An arginine stands on a strand of ketohydroxyglutarate aldolase from Pseudonocardiaceae, its positive charge beside a patch of leucines and valines bordered by loops. This surface is the target site for an 85-residue helical minibinder. All structures and binding effects described here come from computer prediction, and none is measured.

Target sequence: MAGRVLVSVADGHAIDDVAAACSAAGLQVEKVLRGVGVVVGTCDDEHRDGLSAVTGVGAVEPDREVRLDPPDSGVQ

Starting binder sequence: SPREALLQKIMNIIINFYHYLKGYAKANPKNKKKQEIVDIALFTLAKLLEGLETYPDDFSLAELQELHAFLIDFIKRTLQKLKNA

Computed backbone of the complex, before any changes:
């Protein structure tokens, strides 16, 4: 089953290099948030552990709904 | 335009607070409650930034004004939670 993830890029690593390595490891890259060093994409559950092992990946977080407020007009 | 200027201001605020919180977490490595508060806030900020960067034209000036007010309040609430943890 595939799910969206947010991949944090560790300090000292080029985000384009990390995004490419994540893609090779099974991440379908959808967006690169350069200002915060985050790669957004879709990955099958079976490849998720491999993403955490990619050089320059700090954390892999599942994309989940934030329950504090629903997005209306694009706000929380 | 006023709308584009506000959009850029909001994105800059998000980016700046994101990096502040990363530094805050590094300075408090053993405080599990602070780590959790930061992790939730970083995720929220990343999701907001993704929406703004992906759909920059979907927000009216009035909607951006509301988002800006929300973001300022979110920052204050997050900092208060961290202070209390």

Initially, helix 2 of the binder pairs E50 with that arginine, target R4, and K47 with target D63, while F43 rests against target L6, D63 and R64. Helix 1 meets the target's loops at D11, G35 and V36. Each design is compared with its parent, the best design up to that point.

Mutating K to W at position 47, in helix 2, is predicted to diminish binding sharply. The lysine forms a salt bridge with target D63, despite lying near the like charge of R4. With tryptophan the model finds no reliable placement for the binder, perhaps because a bulky neutral ring cannot replace that charge pair.

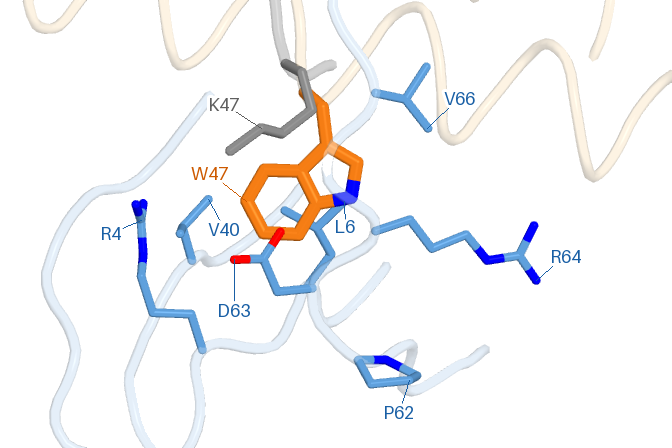
K to W at position 47 near target R4, D63 and R64, with the old side chain gray, the new one orange and target residues blue. Dashes in these pictures mark polar contacts in a single prediction; the text follows the consensus of the predictions, so the two can differ.

Mutating I to E at position 40, also in helix 2, is predicted to boost binding greatly. Isoleucine has no consistent partner, whereas glutamate forms a salt bridge with target R64. The binder also shifts, bringing its T44 against target V66. The new charge pair plausibly anchors this part of the helix, and this design becomes the parent.

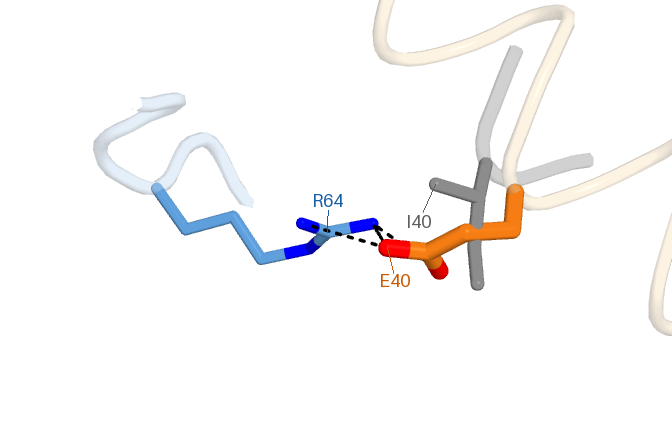
I to E at position 40, beside target R64.

A design combining E to Q at position 40 with E to M at position 53 is far inferior by the score. In the parent, E40 pairs with target R64, and E53, further along helix 2, grazes target K31, V32 and L33. Without both negative charges the binding mode is uncertain, and either mutation could be responsible.

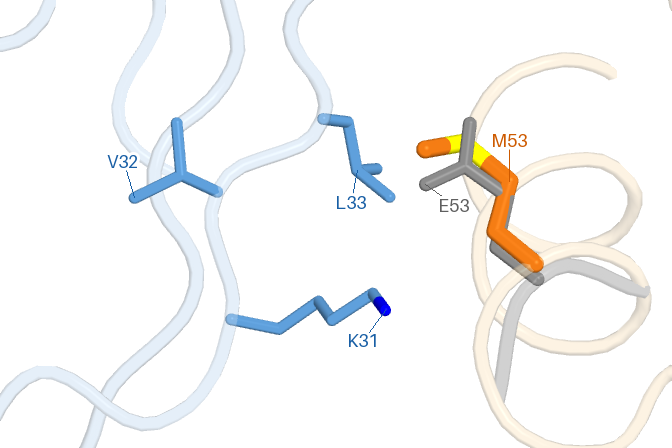
E to M at position 53, overlaid on the parent's pose, with target K31, V32 and L33.

K to Y at position 47 and T to E at position 54 together give a much poorer predicted binder. The parent's K47 touches target D63 and V66, while T54 only brushes target K31. No dependable complex emerges. Loss of the D63 salt bridge would fit the tryptophan result, although position 54 may contribute.

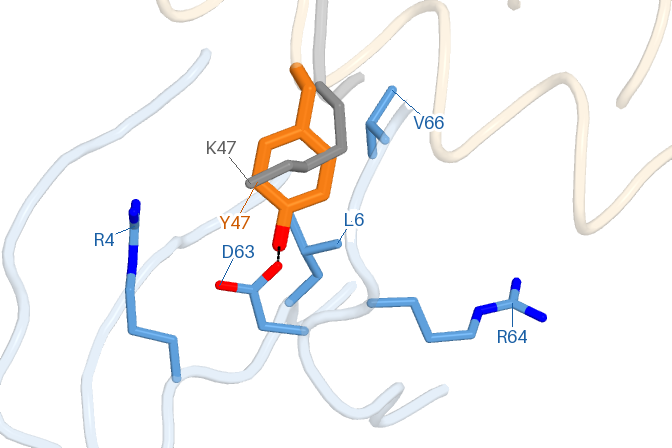
K to Y at position 47, among target R4, L6, D63 and V66.

With E to P at position 50, the design is far less likely to bind, by the model. The glutamate pairs with target R4 and lies across L33 and V40. Proline removes the charge and tends to disrupt helices, and either effect could explain why the binder's position is left unresolved.

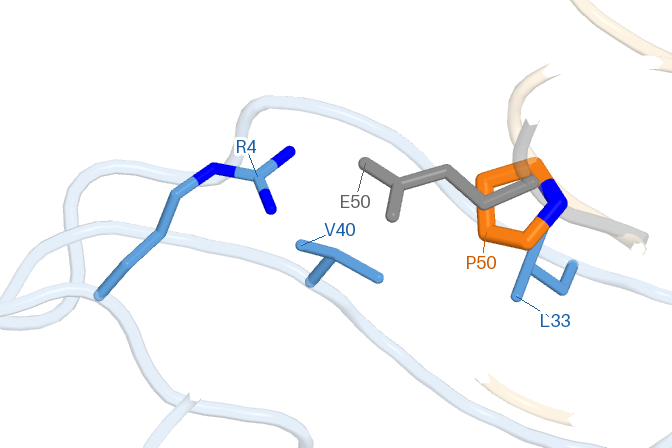
E to P at position 50, overlaid on the parent's pose, with target R4, L33 and V40.

Y to H at position 18, in helix 1, plus E to K at position 53 is predicted to diminish binding severely. The tyrosine covers target V36 in the parent, but the variant has no well-defined pose. Histidine offers less nonpolar surface and lysine may repel target K31, possibilities this design cannot separate.

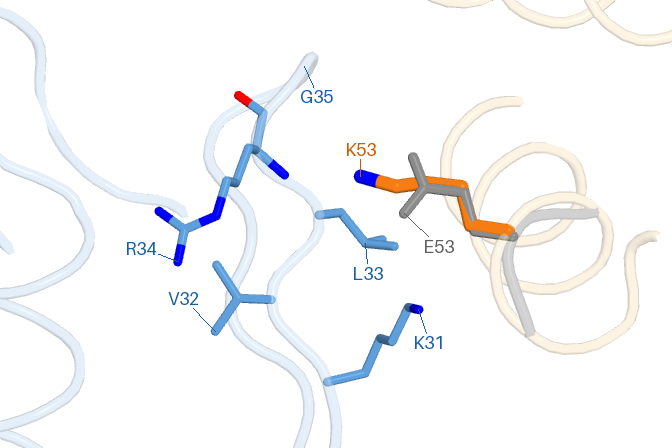
E to K at position 53, overlaid on the parent's pose, with target K31, L33 and R34.

D to R at position 39 plus L to F at position 48, both in helix 2, yields a better predicted binder. The aspartate has no stable contact, while arginine lies against target E61 and forms a salt bridge with it. Leucine touches target L68, but phenylalanine has no regular partner here. The salt bridge is a plausible source of the gain, though neither mutation is tested alone. Both carry forward.

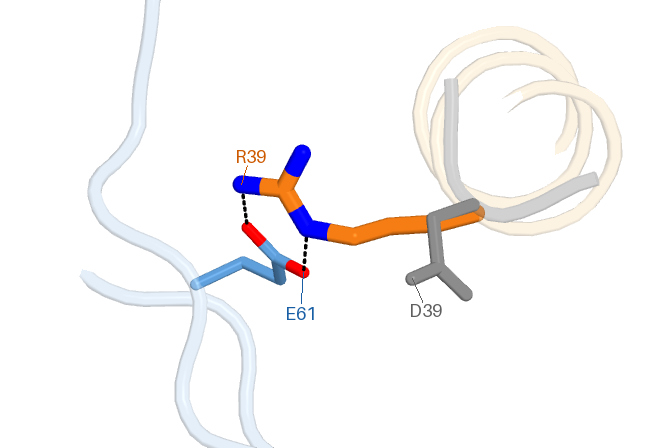
D to R at position 39, beside target E61.

Changing I to F at position 15, in helix 1, makes the design far inferior by the score. Both side chains rest on target G35, so the contacts do not explain the drop. An aromatic ring may fit poorly so close to the loop's backbone.

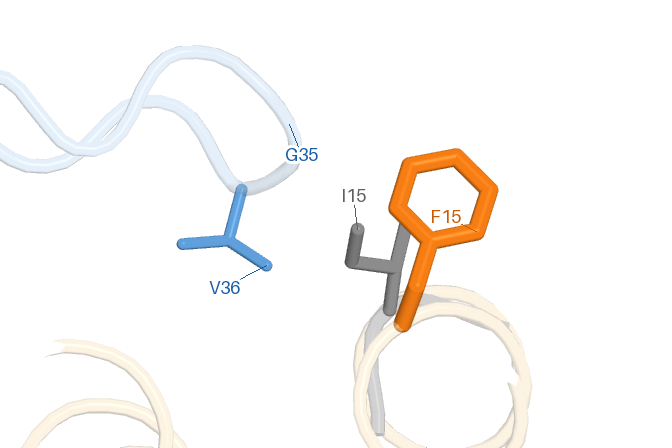
I to F at position 15, with target G35 and V36.

A much poorer predicted binder results from E to A at position 50. Alanine still reaches target L33 but gives up V40 and the R4 salt bridge. Other contacts rearrange: binder K47, for example, leaves target V66 and hydrogen bonds to the R64 backbone. Because alanine suits helices, the loss points to the glutamate side chain itself.

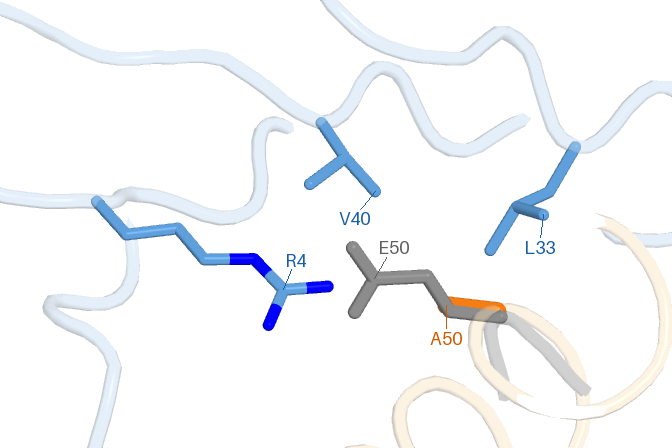
E to A at position 50, with target R4, L33 and V40.

By the model, F to W at position 43 leaves the design much less likely to bind. The phenylalanine nestles among target L6, E61, D63 and R64, whereas tryptophan retains only L6 and E61. The larger ring apparently cannot sit as well between strand and loop.

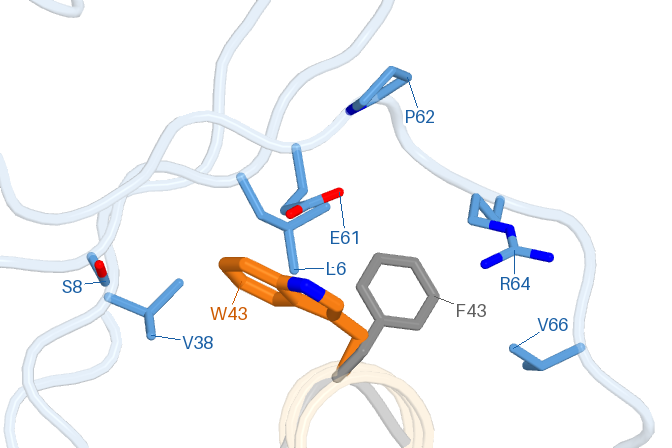
F to W at position 43, among target L6, E61, P62 and R64.

Pairing I to T at position 15 with F to D at position 48 is predicted to diminish binding. Threonine keeps the contact with target G35, aspartate reaches target L68, and binder E53 gains a salt bridge with target K31. These added contacts do not account for the decline. Placing polar groups against nonpolar surface may be costly at either position.

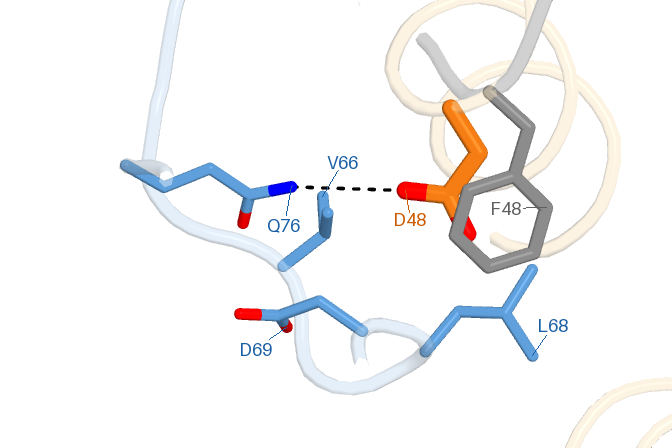
F to D at position 48, with target V66, L68 and D69.

On its own, E to R at position 53 gives a design far inferior by the score. Although the glutamate only skims target K31, V32 and L33, the model cannot place the variant with confidence. Charge acts beyond direct contact, so an acid near K31 may help where a base is repelled.

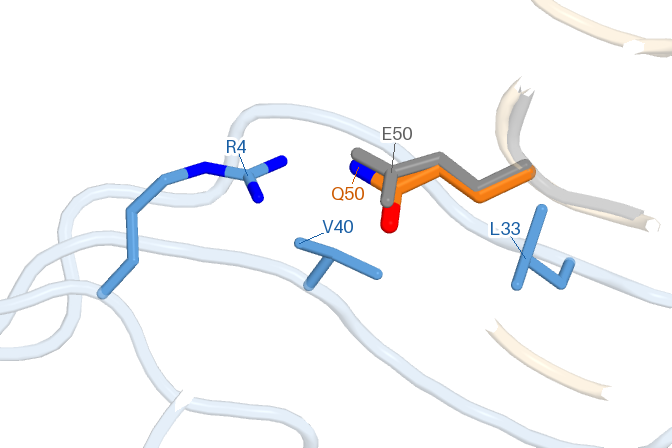
E to Q at position 50, overlaid on the parent's pose, with target R4, L33 and V40.



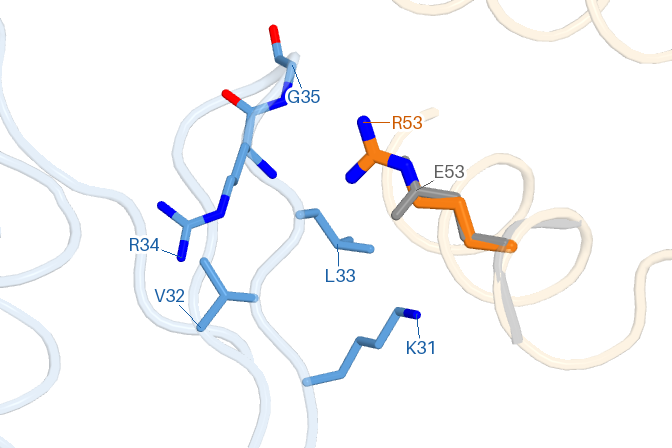
E to R at position 53, overlaid on the parent's pose, with target K31, L33 and R34.

The design made just before that one, Y to M at position 18 with E to Q at position 50, is a much poorer predicted binder than the same parent. It removes the ring that covers target V36 and the charge that pairs with target R4, and its pose is unreliable. Glutamine keeps glutamate's shape, so the result fits a need for charge at position 50, though the methionine may share the blame.

Switching E to R at position 40 is predicted to diminish binding markedly. The salt bridge with target R64 disappears and the arginine finds no lasting partner. Binder F43 also loses target R64, and K47 loses target V66. Repulsion between the arginines is a likely cause.

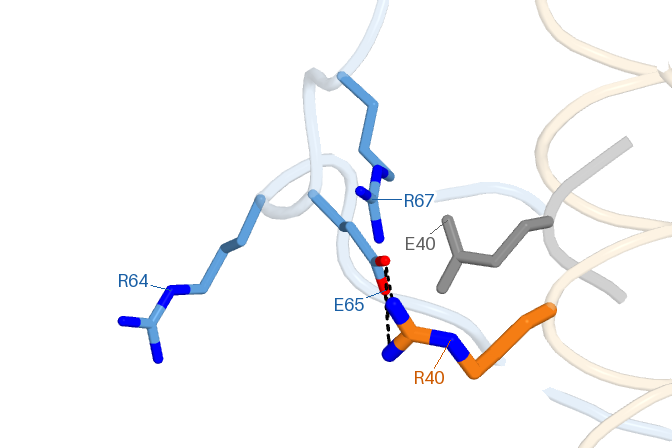
E to R at position 40, with target R64, E65 and R67.

Switching F to R at position 70, in helix 3, makes the design more likely to bind, by the model. Arginine preserves the phenylalanine's contact with target L68 and adds a salt bridge with D69. Binder L71 also meets target L68, F48 meets target R67, and F43 meets target P62. A long chain with a charged tip appears to suit a leucine next to an aspartate, and the mutation is kept.

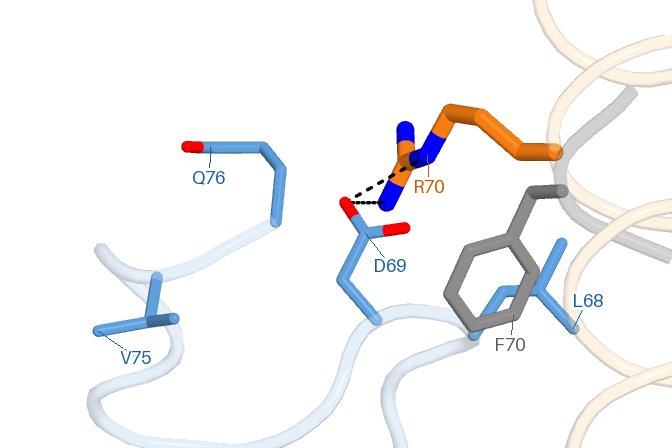
F to R at position 70, with target L68 and D69.

K to L at position 26, in helix 1, combined with E to L at position 53 is far inferior by the score. In the parent, K26 lies lightly against target D11 and E53 against target K31. The variant lacks a convincing pose, suggesting that one or both of these peripheral charges matter.

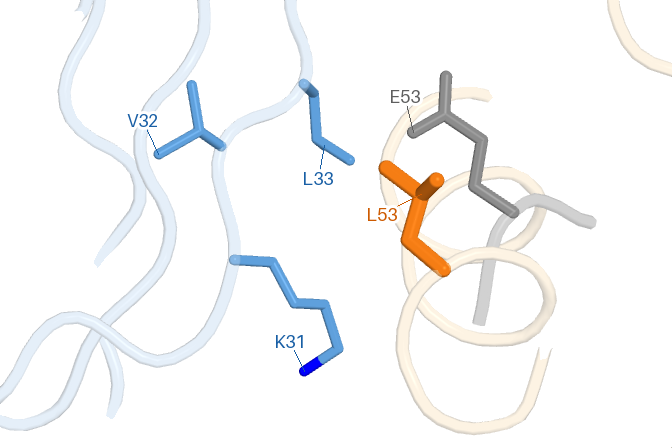
E to L at position 53, overlaid on the parent's pose, with target K31, V32 and L33.

The best design overall carries D to R at position 39, I to E at position 40, L to F at position 48 and F to R at position 70. It is a far better predicted binder than the start, with a confidently modelled interface.

Its sequence: SPREALLQKIMNIIINFYHYLKGYAKANPKNKKKQEIVREALFTLAKFLEGLETYPDDFSLAELQELHARLIDFIKRTLQKLKNA

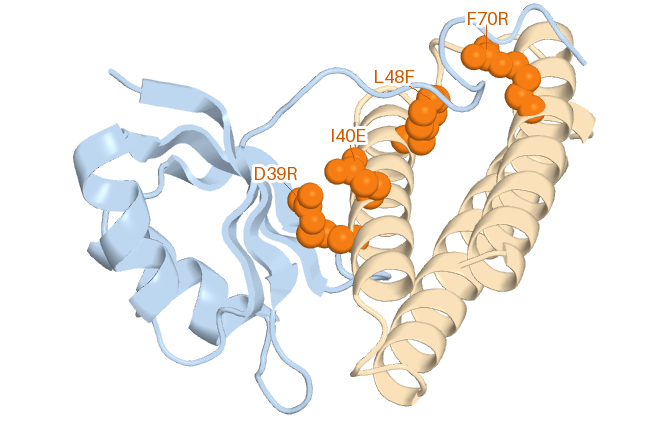
The whole complex, with the target pale blue, the binder pale orange and side chains that differ from the start as orange spheres.

Against this target, the predictions favor complementary charges around a closely fitted nonpolar center. On the binder, that means glutamates at positions 40 and 50 for target R64 and R4, and basic residues at 47, 70 and probably 39 for target D63, D69 and E61. Position 43 prefers phenylalanine, position 15 isoleucine, and position 53 appears to want an acid despite its faint contact. Binder Y18 and L49 cover target V36, while F48, L71 and F74 surround target L68. The predictions disfavor neutralizing or reversing the paired charges, proline at position 50, and bulkier aromatics at positions 15, 43 and 47.